# Fitting a nanobody to a MogA/MoaB family protein

An arginine projects from a target helix and meets both the framework and the third binding loop (CDR3) of our nanobody. The site around it also includes a strand and a glycine-containing loop. The target is a MogA/MoaB family molybdenum cofactor biosynthesis protein from the Terrabacteria group. All structures and binding outcomes here are computed predictions, and none comes from an assay.

Target sequence: MIRVAILTVSDKGARGERVDTSVAEVRQLLQQGPFAEVDYQVVPDEQALIRAKLRIWADGEGVDLILTTGGTGLALRDRTPEATREVIEREVPGLAERMRYVGMQHNPLAALSRAVCGVRRQTLIVNLPGSPKGARESLEAILGILPHAVDTITGGRSAPEAWHQ

Starting nanobody: QVQLVESGGGLVQAGGSLRLSCAASGFTGTILATHWYRQAPGKEREWVAAISGRDGSTHYADSVKGRFTISRDNAKNTVYLQMNSLKPEDTAVYYCNVVLKVGRYRAEDYWGQGTQVTVSA

Backbone model:
């Protein structure tokens, strides 16, 4: 099972002024693969707070995949890609390219996404759009790839012998 | 410790009504949102409805729009799901999910144990 943490980035969500319906779309898609949600957090559109949460999860030992939703557009407070770049050690640009390419088949505005994907230690971090439809379409585009990507990053760590010792 | 207690489930005939409750306790801070999910036997968990913790805005899955109403009583930290015109397809365990501000700069969610709703034909 791939251990997944979900980070919603939303000023209004963090103030209780907007409901996060994008997480429902993400949760539904994760049921279609070998994914287990282990954490869910909401932070405002604050670069330092996004960075801190990504680092805590990636540097801890309980999370294989981080999915962010929100903060990938062109608004002044959209800072998720910048926070993600501060945390990752290696960019995986093909995942972001695929999400944009497939997204543009549904909506040409997907071209405006500034989403970043990359690796810190043994954790894959993927930025998703903030809207429910955008998050679903982006995640669908790569969902089948994610198990192999995580397996490669962890060297097949999901083998149980690591916990028997 | 945060505790969520769902209640109000039961057996009802098609066309009937039920009102579910989700009472939250054992915390300090602000409820940012409450969601209802449901899971029928052998099926994937499905999102049903949500209410914002501050402005009270509501959202519904298409399958329940016009039949279900989510509401809240902030004084009791309780959220309700009024389910009208129930169909056999609404049979499921219903779970509440509460997004709670737990620190100065972060929020996390908590799940209830669920309440069974059974709608007979």
């Amino acid at each position: 099972m791939i251990r997944v943490a979900i980070l919603t980035v939303s000023d209004k969500g963090a103030r209780g002024e907007r409901v996060d319906t994008s997480v429902a779309e993400v949760r539904q898609l994760l049921q279609q693969g070998p994914f287990a949600e282990v954490d869910y957090q909401v932070v405002p559109d604050e670069q330092a707070l996004i960075r801190a949460k990504l680092r805590i999860w990636a540097d801890g030992e309980g999370v294989d995949l981080i999915l962010t939703t929100g903060g990938t557009g062109l608004a002044l407070r959209d800072r998720t890609p910048e926070a993600t770049r501060e945390v990752i050690e290696r960019e995986v640009p093909g995942l972001a390219e695929r999400m944009r390419y497939v997204g543009m088949q549904h909506n040409p505005l997907a071209a405006l996404s500034r989403a970043v994907c990359g690796v810190r230690r043994q954790t894959l971090i993927v930025n998703l759009p903030g809207s429910p439809k955008g998050a679903r379409e982006s995640l669908e585009a790569i969902l089948g790839i994610l198990p192999h990507a995580v397996d490669t990053i962890t060297g097949g760590r999901s083998a149980p012998e690591a916990w028997h010792q | 410790q945060v505790q969520l207690v769902e209640s109000g489930g039961g057996l009802v005939q098609a066309g009937g009504s039920l009102r579910l409750s989700c009472a939250a306790s054992g915390f300090t801070g602000t409820i940012l949102a409450t969601h209802w999910y449901r899971q029928a036997p052998g099926k994937e968990r499905e999102w049903v409805a949500a209410i914002s913790g501050r402005d009270g805005s509501t959202h519904y899955a298409d399958s329940v729009k016009g039949r279900f109403t989510i509401s809240r009583d902030n004084a009791k930290n309780t959220v309700y799901l009024q389910m009208n015109s129930l169909k056999p397809e609404d049979t499921a365990v219903y779970y509440c999910n509460v997004v709670l501000k737990v620190g100065r700069y972060r929020a996390e969610d908590y799940w209830g144990q669920g309440t069974q709703v059974t709608v007979s034909a």

Numbering is sequential along each chain, without an antibody scheme. At the start, the binder's CDR1 and CDR2 meet the target around Gly16 to Val19. Its framework lies against the helix bearing target Arg27, and CDR3 follows the target strand from Tyr40 to Val42.

## The target's loop and strand

The first variant changes binder alanine 33 to glutamine and arginine 54 to valine. Ala33 has no steady contact. Arg54 rests against target Gly16 and Glu17, with a backbone hydrogen bond to the former and a salt bridge to the latter. With these replacements, the nanobody is predicted to bind more loosely, so the starting design stays. Gln33 only grazes the target loop, while Val54 keeps Gly16 but loses Glu17. The backbone bond from binder Ala107 to target Val42 also disappears. These losses may explain the result, but the pair does not separate the replacements.

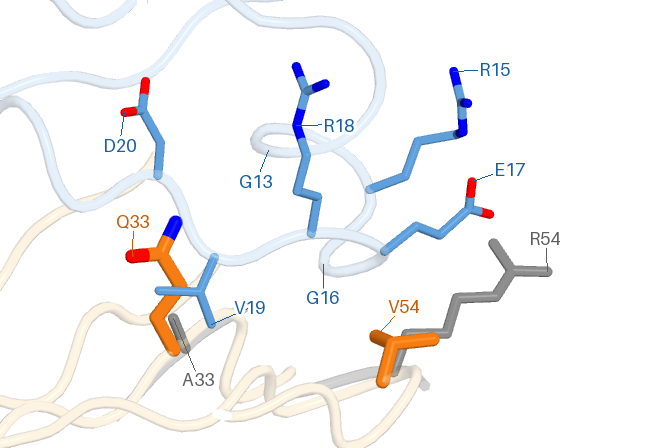
Alanine 33 to glutamine and arginine 54 to valine near target Gly16, Glu17 and Asp20, with old side chains gray, new ones orange and target residues blue. These views use one predicted model apiece and draw its polar contacts as dashes; the text counts only contacts that most of the models share.

Next come binder asparagine 97 to leucine and tyrosine 105 to proline. Asn97 brushes target Arg27, and Tyr105 leans on target Leu49. The prediction is a large setback. The model cannot place this binder reliably, leaving no new contacts to read. Proline may distort CDR3, or leucine may suit the charged arginine poorly.

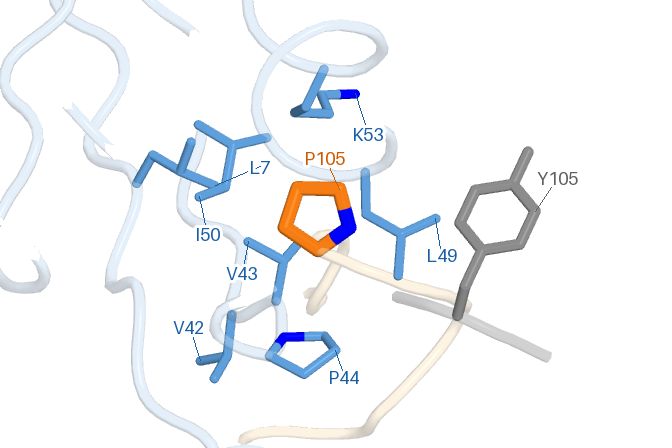
Tyrosine 105 to proline, near target Val43, Pro44 and Leu49.

Another variant changes binder serine 57 to alanine and aspartate 109 to asparagine. Ser57 just reaches target Val19. Asp109 forms a salt bridge with target Arg27 and touches Tyr40, but also lies near the negative Glu37. This binder is predicted to fall far short of the starting design, with no dependable binding arrangement. Removing the salt bridge without a compensating contact could be responsible, although position 57 may contribute.

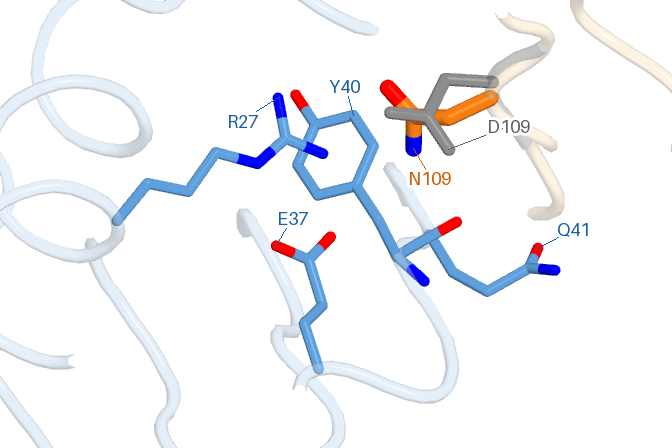
Aspartate 109 to asparagine, among target Arg27, Glu37 and Tyr40.

## CDR1 and CDR2 around target Gly16

Now binder leucine 32 to isoleucine accompanies alanine 33 to glutamine. Leu32 lies against target Ala14, Arg15 and Gly16, while Ala33 has no regular partner. Predicted binding is tighter, and this becomes the best design so far. Ile32 retains Ala14 and Gly16. Gln33 reaches target Val19 and Asp20, hydrogen bonding to the Asp20 backbone, although binder Ser52 loses its bond to Gly16. The longer, polar glutamine plausibly spans a gap that alanine cannot, but neither replacement is tested alone.

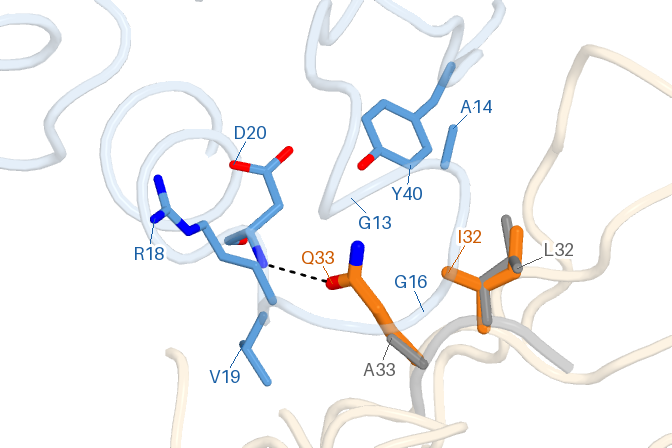
Leucine 32 to isoleucine and alanine 33 to glutamine, beside target Ala14, Gly16, Val19 and Asp20.

On this background, consider binder arginine 54 to valine alone. Arg54 still contacts target Gly16 and pairs with Glu17. The computed result is a large setback, and no reliable complex emerges. A short, branched hydrocarbon probably cannot substitute for arginine's reach and charge beside a glutamate. This suggests that valine also burdened the first variant.

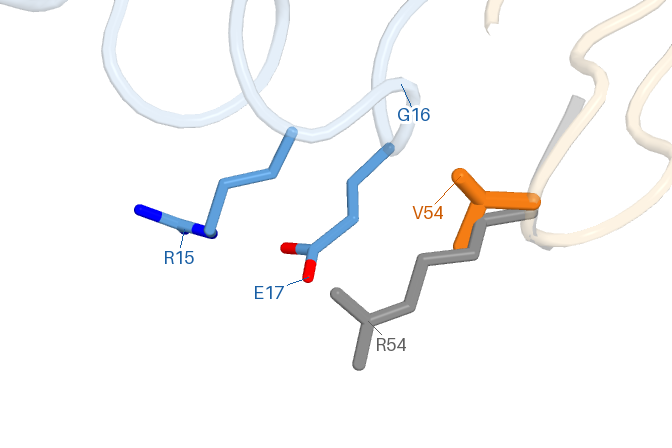
Arginine 54 to valine, beside target Arg15, Gly16 and Glu17.

Binder serine 57 to arginine enlarges a residue that only skims target Val19. The resulting binder is predicted to underperform the best design so far by a wide margin. Arg57 skims Val19 too, so the contacts do not explain the drop.

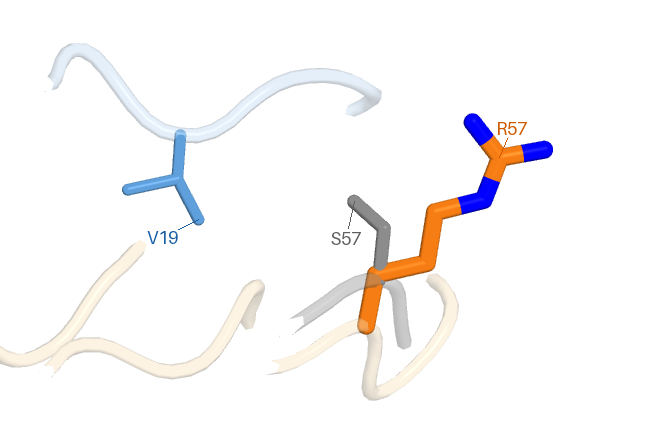
Serine 57 to arginine, near target Val19.

## CDR3 beside target Tyr40

The next variant changes binder glutamate 108 to serine and aspartate 109 to leucine. Glu108 hydrogen bonds to target Gln41, and Asp109 sits among target Arg27, Glu37 and Tyr40. Modelled binding is much looser, and the binder's placement becomes uncertain. A bulky hydrophobic leucine may be ill suited to these charged surroundings.

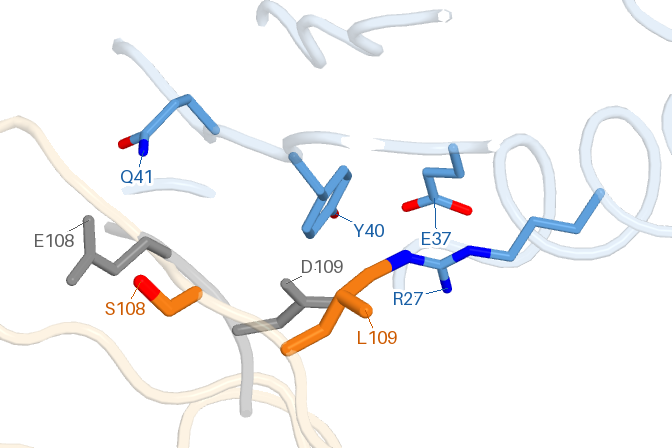
Glutamate 108 to serine and aspartate 109 to leucine, near target Arg27, Glu37, Tyr40 and Gln41.

From the same residues and contacts, take glutamate 108 to serine with aspartate 109 to serine. The prediction is an improvement, and both replacements carry forward. Ser108 lightly touches target Tyr40 and Gln41. Ser109 gives up the salt bridge but hydrogen bonds to the Tyr40 backbone through both its own backbone and its hydroxyl. Elsewhere, binder Ser52 meets target Arg18, binder Lys101 bonds to the target Ala14 backbone, and binder Trp111 settles against Arg27.

Only position 109 differs from the preceding variant, so serine is favored over leucine there. Its small polar side chain probably lets the backbones pair while avoiding aspartate's repulsion from Glu37.

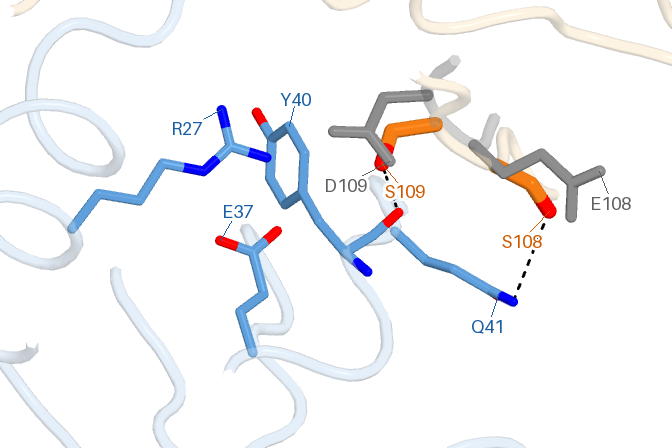
Glutamate 108 to serine and aspartate 109 to serine, near target Arg27, Glu37, Tyr40 and Gln41.

## The CDR2 glycine facing the loop

Binder glycine 53 to threonine adds a side chain where there is only faint contact with target Gly16. This binder is predicted to perform far below the best design so far. Thr53 still hardly touches Gly16, but neighboring contacts shift. Binder Gln33 and Ser52 gain bonds to the target loop, while Ile32 loses target Ala14 and Val42, and Gln33 loses a bond it had acquired to target Tyr40. The branched side chain may force the binding loops to rearrange.

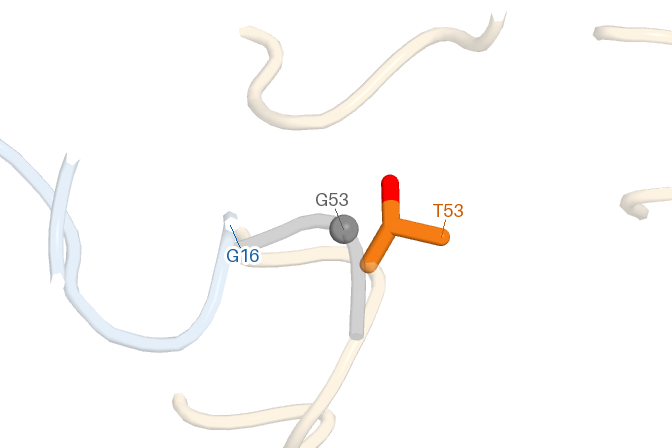
Glycine 53 to threonine, opposite target Gly16.

Glycine 53 to leucine starts from the same faint contact. The nanobody is expected to bind much more loosely, and no trustworthy placement is found. Since a polar and a nonpolar replacement both fare badly, this position probably needs glycine's small size or backbone freedom.

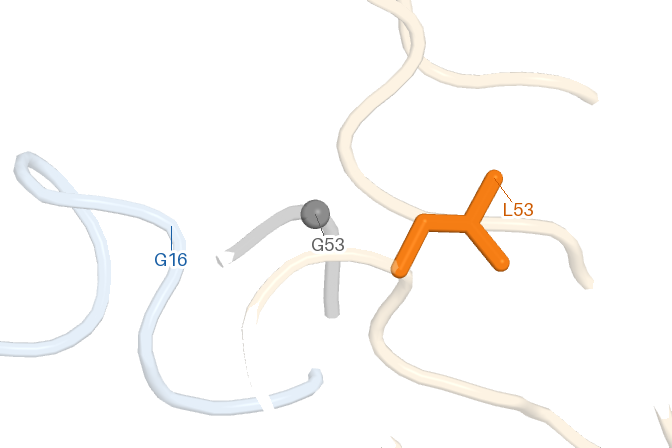
Glycine 53 to leucine, opposite target Gly16.

## CDR3 between strand and helix

Binder arginine 106 to tryptophan alters a residue that rests on target Val43. The computed outcome is an improvement, giving a new best design so far. Trp106 spans Gln41 and Val43 on the target strand and Lys53 and Ile56 on a target helix. Its broad ring likely covers the hydrophobic side chains and the carbon stems of the polar ones. That apparently outweighs losses elsewhere, including the bond from binder Lys101 to target Ala14.

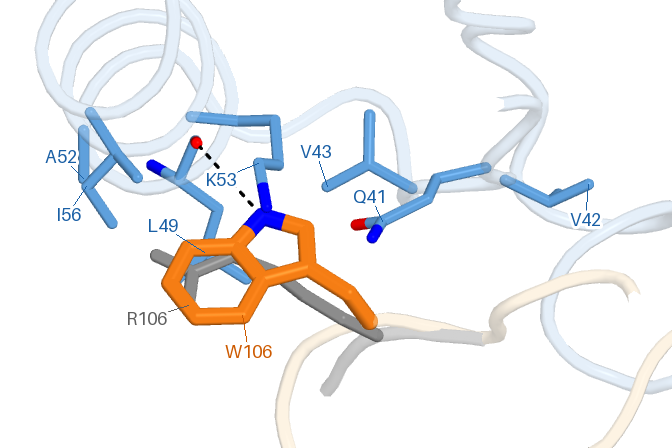
Arginine 106 to tryptophan, among target Gln41, Val43, Lys53 and Ile56.

Binder serine 108 to asparagine changes a residue that now touches and hydrogen bonds to target Gln41. This binder is predicted to perform about like the best design so far, and serine stays. Asn108 also bonds to Gln41, suggesting that either polar group serves.

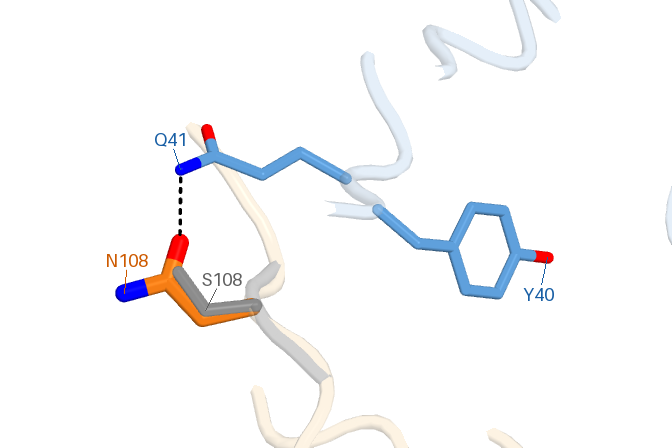
Serine 108 to asparagine, beside target Tyr40 and Gln41.

## Across the binding loops

Consider binder isoleucine 32 to glycine with aspartate 55 to phenylalanine. Ile32 contacts target Ala14 and Gly16, while Asp55 touches target Glu17 and shares a backbone bond with Gly16. The pair is a large predicted setback. Gly32 has no lasting contact, and Phe55 keeps Glu17 but loses the backbone bond. Binder Gly53 bonds to Gly16 instead, and binder Arg54 comes near the similarly charged target Arg15. Lost packing and a shifted CDR2 may both contribute.

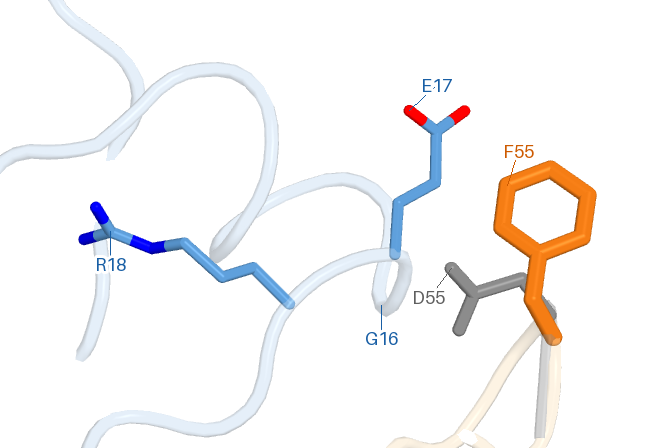
Aspartate 55 to phenylalanine, near target Gly16, Glu17 and Arg18.

Another variant combines binder glutamine 33 to arginine with tryptophan 106 to glycine. Gln33 bonds to target Tyr40 and the Asp20 backbone, and Trp106 covers the patch around target Val43 and Ile56. Predicted binding is far looser, with no well-defined complex. Glycine removes the ring and arginine may not reproduce glutamine's bonds, but their effects cannot be separated.

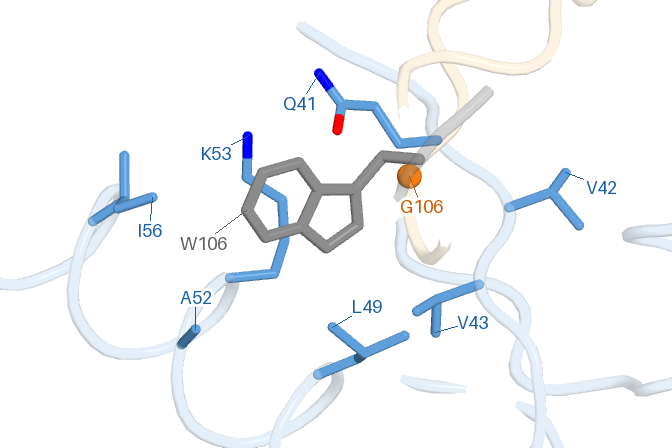
Tryptophan 106 to glycine, near target Val43, Lys53 and Ile56.

Next, binder valine 99 to tyrosine joins tryptophan 106 to phenylalanine. Val99 sits against target Tyr40, and Trp106 bridges strand and helix. The model gives a large setback and cannot settle on a placement. Tyrosine may crowd Tyr40, or phenylalanine may cover too little surface, so this pair does not rule out phenylalanine alone.

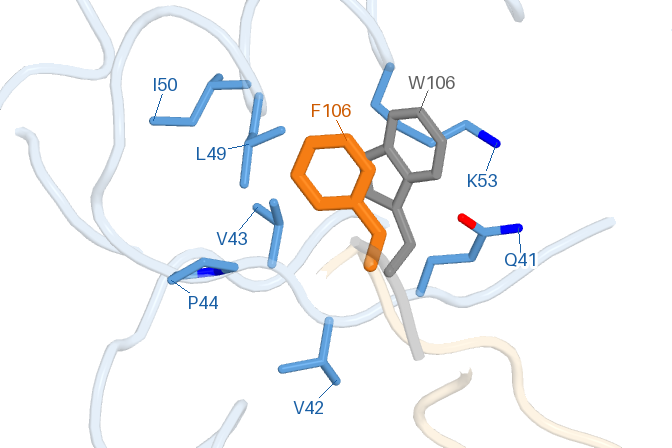
Tryptophan 106 to phenylalanine, near target Gln41, Val43 and Lys53.

Binder aspartate 55 to histidine comes with serine 108 to glycine. Asp55 contacts target Gly16 and Glu17, and Ser108 bonds to target Gln41. This binder is expected to roughly match the best design so far, which is retained. His55 preserves both the backbone bond and the Glu17 contact, whereas Gly108 merely brushes target Tyr40 and Gln41. Both positions appear tolerant, unless opposing effects cancel.

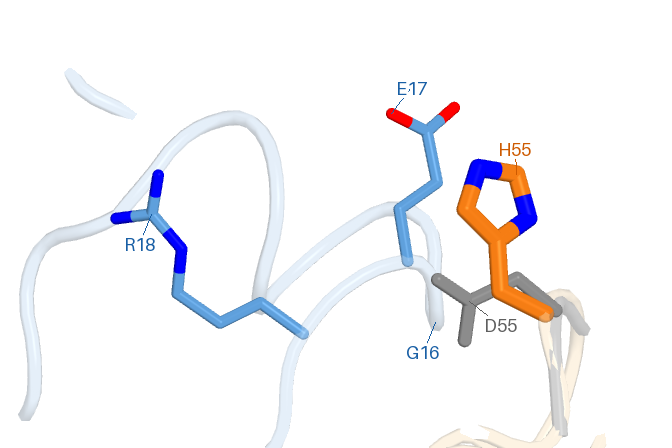
Aspartate 55 to histidine, near target Gly16, Glu17 and Arg18.

## The whole interface

The best design overall carries leucine 32 to isoleucine, alanine 33 to glutamine, arginine 106 to tryptophan, glutamate 108 to serine and aspartate 109 to serine. It is predicted to bind far better than the start, with a confidently modelled interface.

Final nanobody: QVQLVESGGGLVQAGGSLRLSCAASGFTGTIIQTHWYRQAPGKEREWVAAISGRDGSTHYADSVKGRFTISRDNAKNTVYLQMNSLKPEDTAVYYCNVVLKVGRYWASSYWGQGTQVTVSA

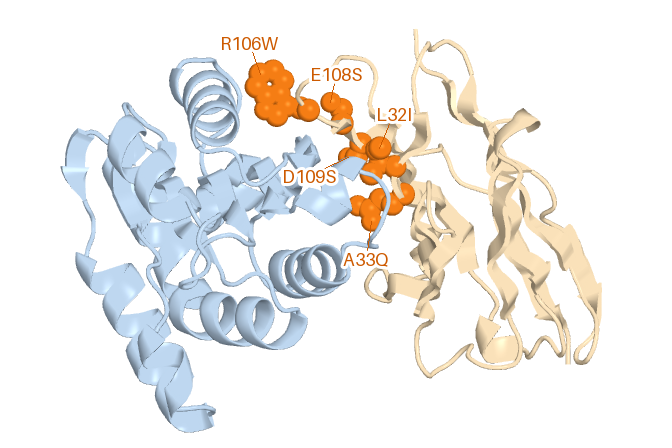
The whole final complex, with the target pale blue, the binder pale orange and side chains that differ from the start as orange spheres.

Along the target strand, the predictions favor a broad aromatic ring at binder position 106, reaching target Val43 and Ile56, and a small hydroxyl side chain at 109, bonding to the target Tyr40 backbone. Binder Ala107 adds backbone pairing with target Val42, while binder Tyr37, Asn97 and Trp111 engage target Arg27.

At the target loop, they favor hydrophobic Ile32 together with hydrogen-bonding Gln33 on the binder, plus glycine at 53 and a long, positive arginine at 54. Binder position 108 accepts serine or asparagine, and 55 appears to accept histidine with its backbone bond intact.

The predictions argue against threonine or leucine at binder position 53, valine at 54, arginine at 57 and leucine at 109. With less certainty, because they were tested in pairs, they also discourage glycine at 32 or 106, arginine at 33, tyrosine at 99, proline at 105 and asparagine at 109.